A nanobody against the helical face of a HEAT repeat protein

A phenylalanine sits midway along a short helix of the target, with methionine, leucine and valine nearby and acidic residues farther out. The target is a HEAT repeat domain-containing protein from a Thorarchaeota archaeon, possibly just one domain of it, and the binder is a nanobody of 126 residues. All structures and effects described here come from computation, and none from experiment.

Target sequence: MVDELLREIKSEDQQVVLNAIDRLGILPDSDATSALTACLKDPRYMVRLFAAVQLGERKDPSAIPSLIESLHDSSLFVRQTAAGALENIGGPKALAAVKKAEAEGLLLDELPDGIILGPV

Starting nanobody: QVQLVESGGGLVQAGGSLRLSCAASGRTSSLGAMGWFRQAQGKEREFVATIILSLDYAYYTNSVKGRFTISRDDATNTVYLQMNSLKPEDTAIYYCAAQALNGRFNFTKAEKYDYWGQGTQVTVSS

Numbering runs sequentially along each chain and follows no antibody scheme. Every substitution is in the binder, and each design is compared with the baseline, the best design up to that point. The first baseline is the starting nanobody, which the modelling cannot place reliably on the target.

At first pass, F105Y seems to hurt predicted binding. It adds a hydroxyl to an aromatic ring in CDR3, but neither version has a dependable pose, so no contact can be blamed.

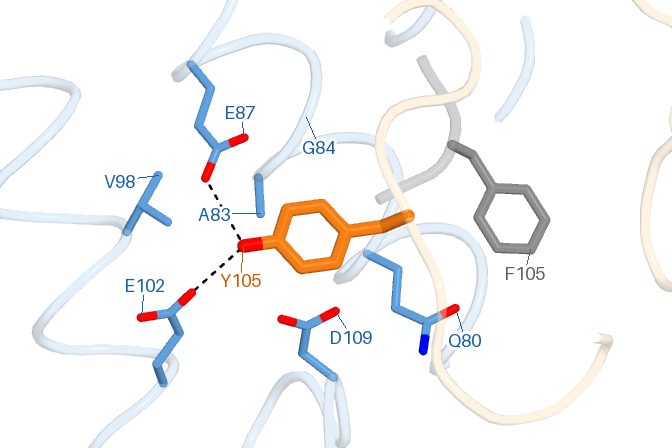
F105Y near target Q80, A83, G84 and E87, with the old side chain gray, the new one orange and target residues blue. Only one of the repeated predictions is pictured each time, with dashes for its possible hydrogen bonds; the text counts only contacts that most of the models share.

One would expect the S54I/L101F variant to bind more weakly than the baseline. It adds nonpolar bulk to both CDR2 and CDR3 without settling the nanobody on the target, and the two effects cannot be separated.

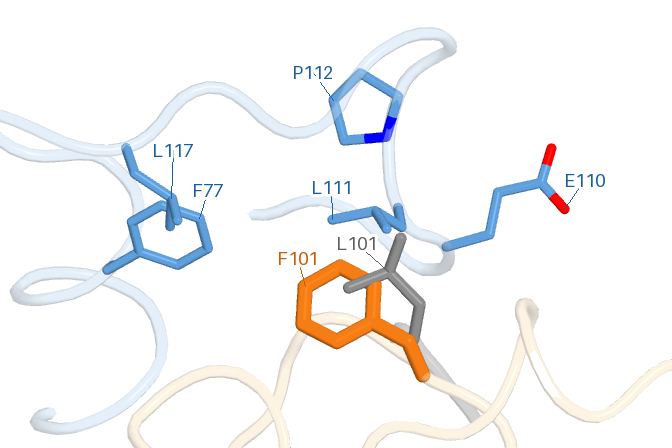
L101F with target F77, E110, L111, P112 and L117.

Relative to the baseline, L55W weakens the predicted association. A large indole replaces a leucine in CDR2, and the placement stays too uncertain to show why this is unfavorable.

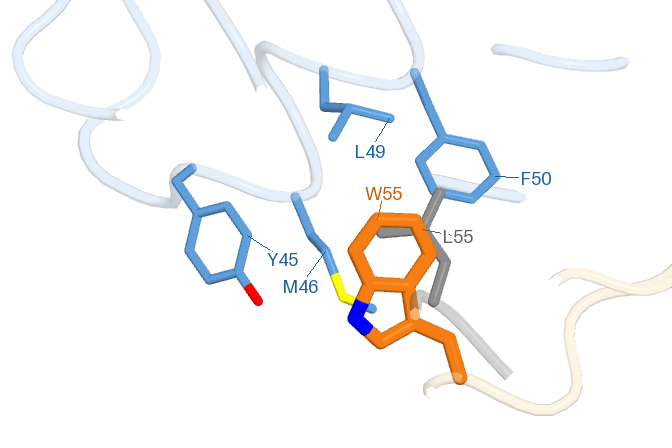
L55W with target Y45, M46, L49 and F50, the old binder laid onto the new pose.

With Y59D, the binder is expected to bind less tightly. This CDR2 position trades an aromatic ring for a short acid, again with no trustworthy contacts to compare.

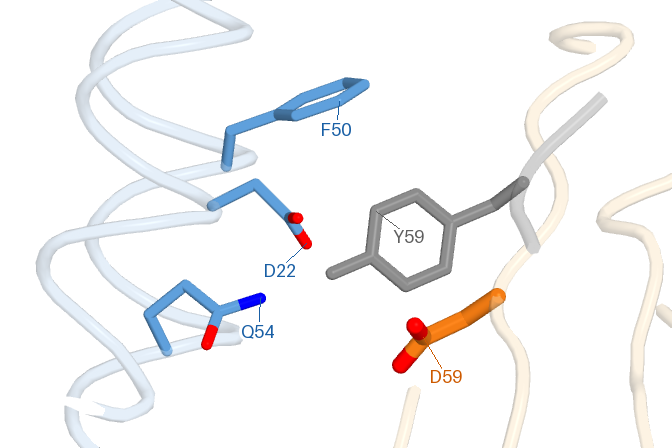
Y59D with target D22, F50 and Q54.

A first look at S29K/F105S suggests that it hurts predicted binding. CDR1 gains a positive charge and CDR3 loses a ring. The pose remains unresolved, and the starting sequence is still the baseline.

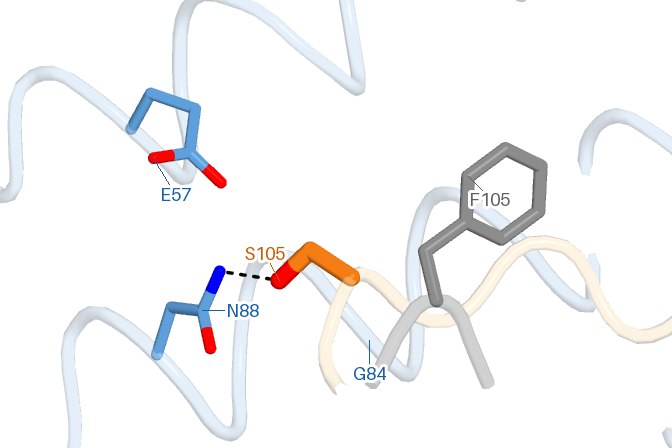
F105S with target E57, G84 and N88, the old binder laid onto the new pose.

The S54E variant would be expected to bind more tightly than the baseline. A credible pose now emerges, in which the new CDR2 glutamate rests against target F77. Glutamate has two methylene groups that can lie on a ring while its carboxylate stays in water, which may be what suits it here, although one contact hardly explains the settling of a whole interface. S54E is carried forward.

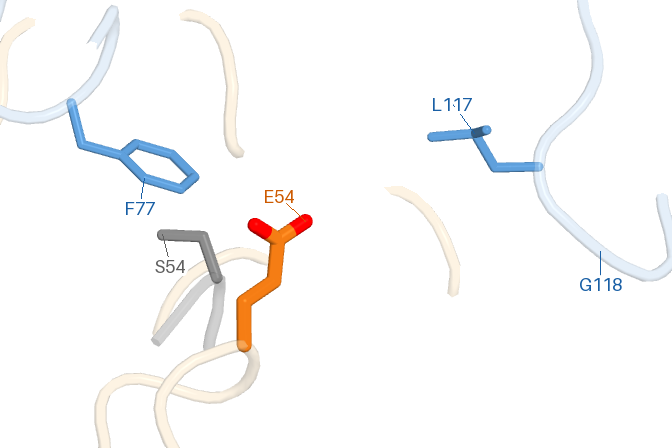
S54E with target F77, L117 and G118.

Against this new baseline, K109N strengthens the predicted association. Lysine and asparagine at this CDR3 position both only graze target N88, and the visible changes lie elsewhere. Binder L55 comes to pack against target F77, and binder Y59 meets target F50 and forms a hydrogen bond to D22, while framework residue N62 loses contact with target I26. The shorter, neutral side chain may let CDR2 seat more closely. K109N joins the baseline.

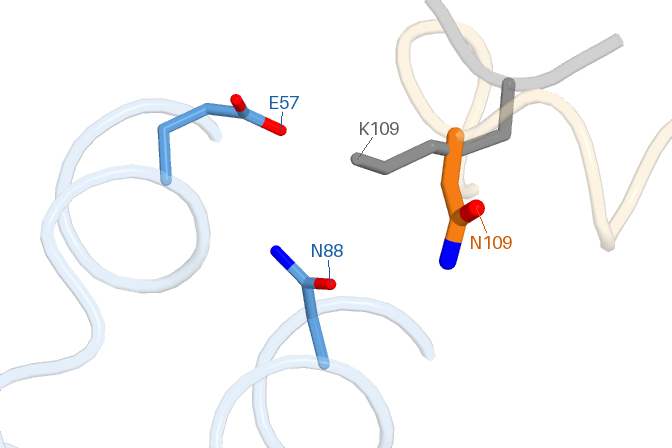
K109N with target E57 and N88.

With S30N/A58P, binding is expected to be tighter. Neither position, in CDR1 and CDR2 respectively, touches the target consistently before or after, so contacts do not account for the gain. Proline restricts the backbone and could steady CDR2, but neither substitution is tested alone. Both are kept.

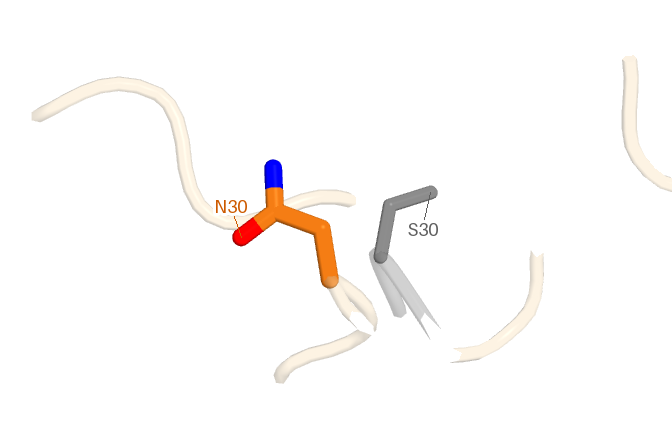
S30N, with no target residue close enough to be drawn.

On first inspection, L55F/F105G seems to hurt predicted binding severely. In CDR2, the phenylalanine retains the leucine's contacts with target Y45, M46 and F77 and adds L49. In CDR3, F105 packs against target Q80 and shares a backbone-to-backbone hydrogen bond with it, whereas glycine merely brushes Q80 and T81. The pose shifts, bringing binder Y59 against target V53 and binder R104 against target E102, but breaking the hydrogen bond from Y59 to D22. A crowded CDR2, a looser CDR3 or both could be responsible, and the pair is dropped.

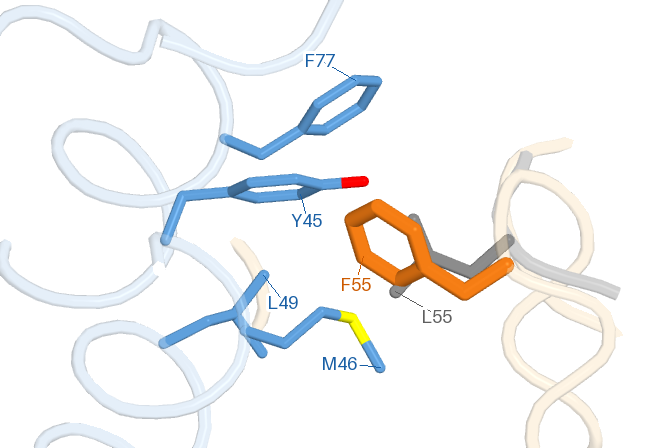
L55F with target Y45, M46, L49 and F77.

One would expect the reversion N109K to bind more weakly than the baseline. The asparagine, which by now forms a hydrogen bond to target N88, gives way to a lysine that makes a salt bridge with target E57. Binder F105 gains contact with target T81, while binder Y57 loses it with target L18. An exposed salt bridge often repays little of the cost of ordering and desolvating its partners, which may apply here. Asparagine has now outperformed lysine in two backgrounds, and it stays.

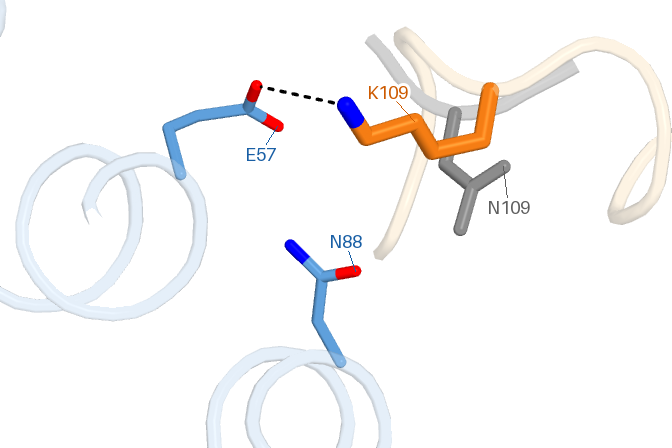
N109K with target E57 and N88.

Relative to the baseline, F107G greatly weakens the predicted association. This CDR3 phenylalanine lies against target F50 and V53, and with glycine in its place the nanobody no longer has a reliable pose. The ring probably anchors the loop by covering these nonpolar side chains, while glycine leaves them bare and makes the backbone more flexible. F107 is retained.

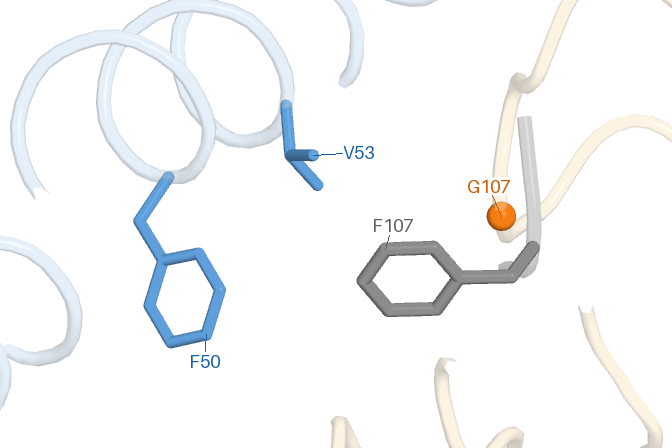
F107G with target F50 and V53.

With Y59R, the binder is expected to bind far less tightly. The CDR2 tyrosine packs against target D22 and F50 and forms hydrogen bonds to D22 and Q54. Arginine packs only against V53, making no salt bridge with the nearby acids, and binder I52 also loses its contact with F50. The position appears to need a rigid ring with a polar tip, which fits the earlier result for aspartate as well. The baseline is unchanged.

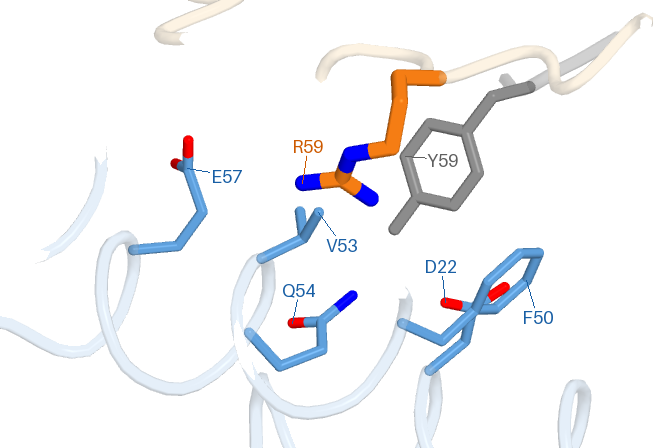
Y59R with target D22, F50, V53, Q54 and E57.

At first pass, T108K seems neutral for predicted binding. The CDR3 threonine both packs against target E57 and forms a hydrogen bond to it, whereas lysine keeps only the packing. The opposite charges form no salt bridge, and the lost hydrogen bond apparently costs little or is offset. With nothing gained, threonine stays.

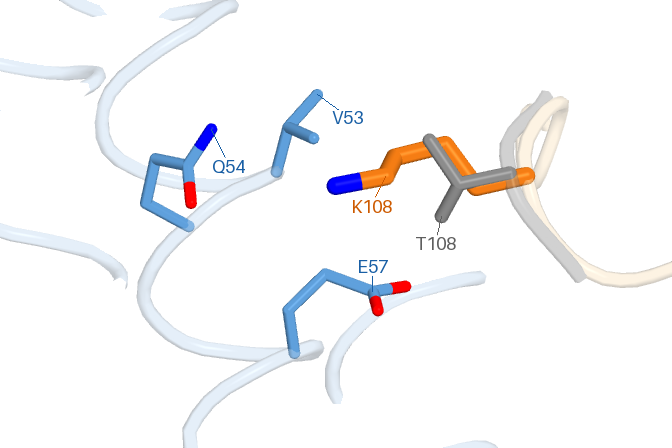
T108K with target V53, Q54 and E57.

The G103F variant would be expected to bind more weakly than the baseline. The CDR3 glycine makes only glancing contact with target Q80, A83, L107 and L108. Phenylalanine packs against the two leucines, and binder F105 gains contact with target T81, so the contacts alone would suggest an improvement. The loop may depend on a backbone shape that glycine adopts more easily, and the substitution is set aside.

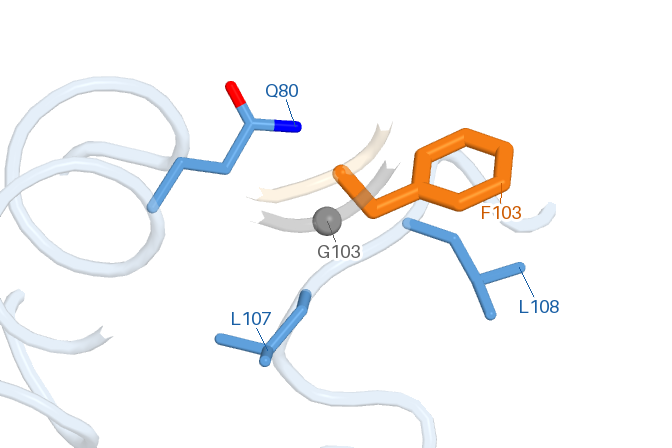
G103F with target Q80, L107 and L108.

Relative to the baseline, F105M strengthens the predicted association. The phenylalanine's packing is confined to target Q80, while methionine reaches F77, Q80 and T81. The backbone hydrogen bond with Q80 is lost, as is a salt bridge between binder K112 and target E87. A flexible nonpolar chain probably follows this helix surface better than a rigid ring does. That reading fits the poorer designs with tyrosine, serine and glycine here, though the last two carry second substitutions. F105M is kept.

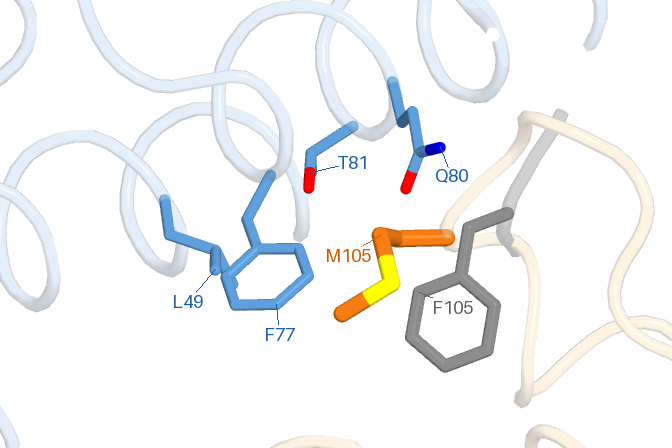
F105M with target L49, F77, Q80 and T81.

The best design overall is S30N/S54E/A58P/F105M/K109N. It is predicted to bind far better than the starting nanobody, with moderate confidence in the modelled interface.

Final nanobody: QVQLVESGGGLVQAGGSLRLSCAASGRTSNLGAMGWFRQAQGKEREFVATIILELDYPYYTNSVKGRFTISRDDATNTVYLQMNSLKPEDTAIYYCAAQALNGRMNFTNAEKYDYWGQGTQVTVSS

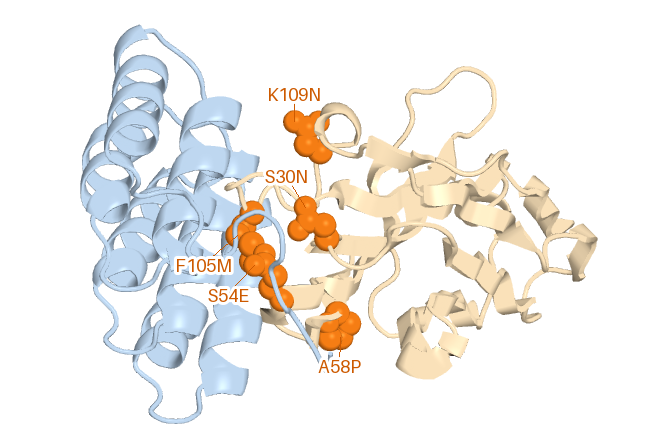
The whole final complex, with the target pale blue, the binder pale orange and the side chains that differ from the start as orange spheres.

The predictions favor a binder that covers the target's two phenylalanines. Target F50 is met by binder I52, Y57, Y59 and F107, and the clearest requirements are an aromatic ring at 107 and a tyrosine at 59, whose hydroxyl also reaches target Q54. Target F77 is met by binder E54, L55 and M105, where glutamate, leucine and flexible methionine are the preferred side chains among those tried. Around this core, binder R104 forms salt bridges with target E87 and E102, and framework K65 with target D22, although neither residue is tested by substitution. Position 108 accepts threonine or lysine, and 109 does better with neutral asparagine.

The predictions argue against removing the rings at binder positions 59 and 107, and against adding bulk at 103 or, less certainly, at 55. They also give no support to adding positive charge simply because a target acid is near, since neither arginine at 59 nor lysine at 108 or 109 improves computed binding.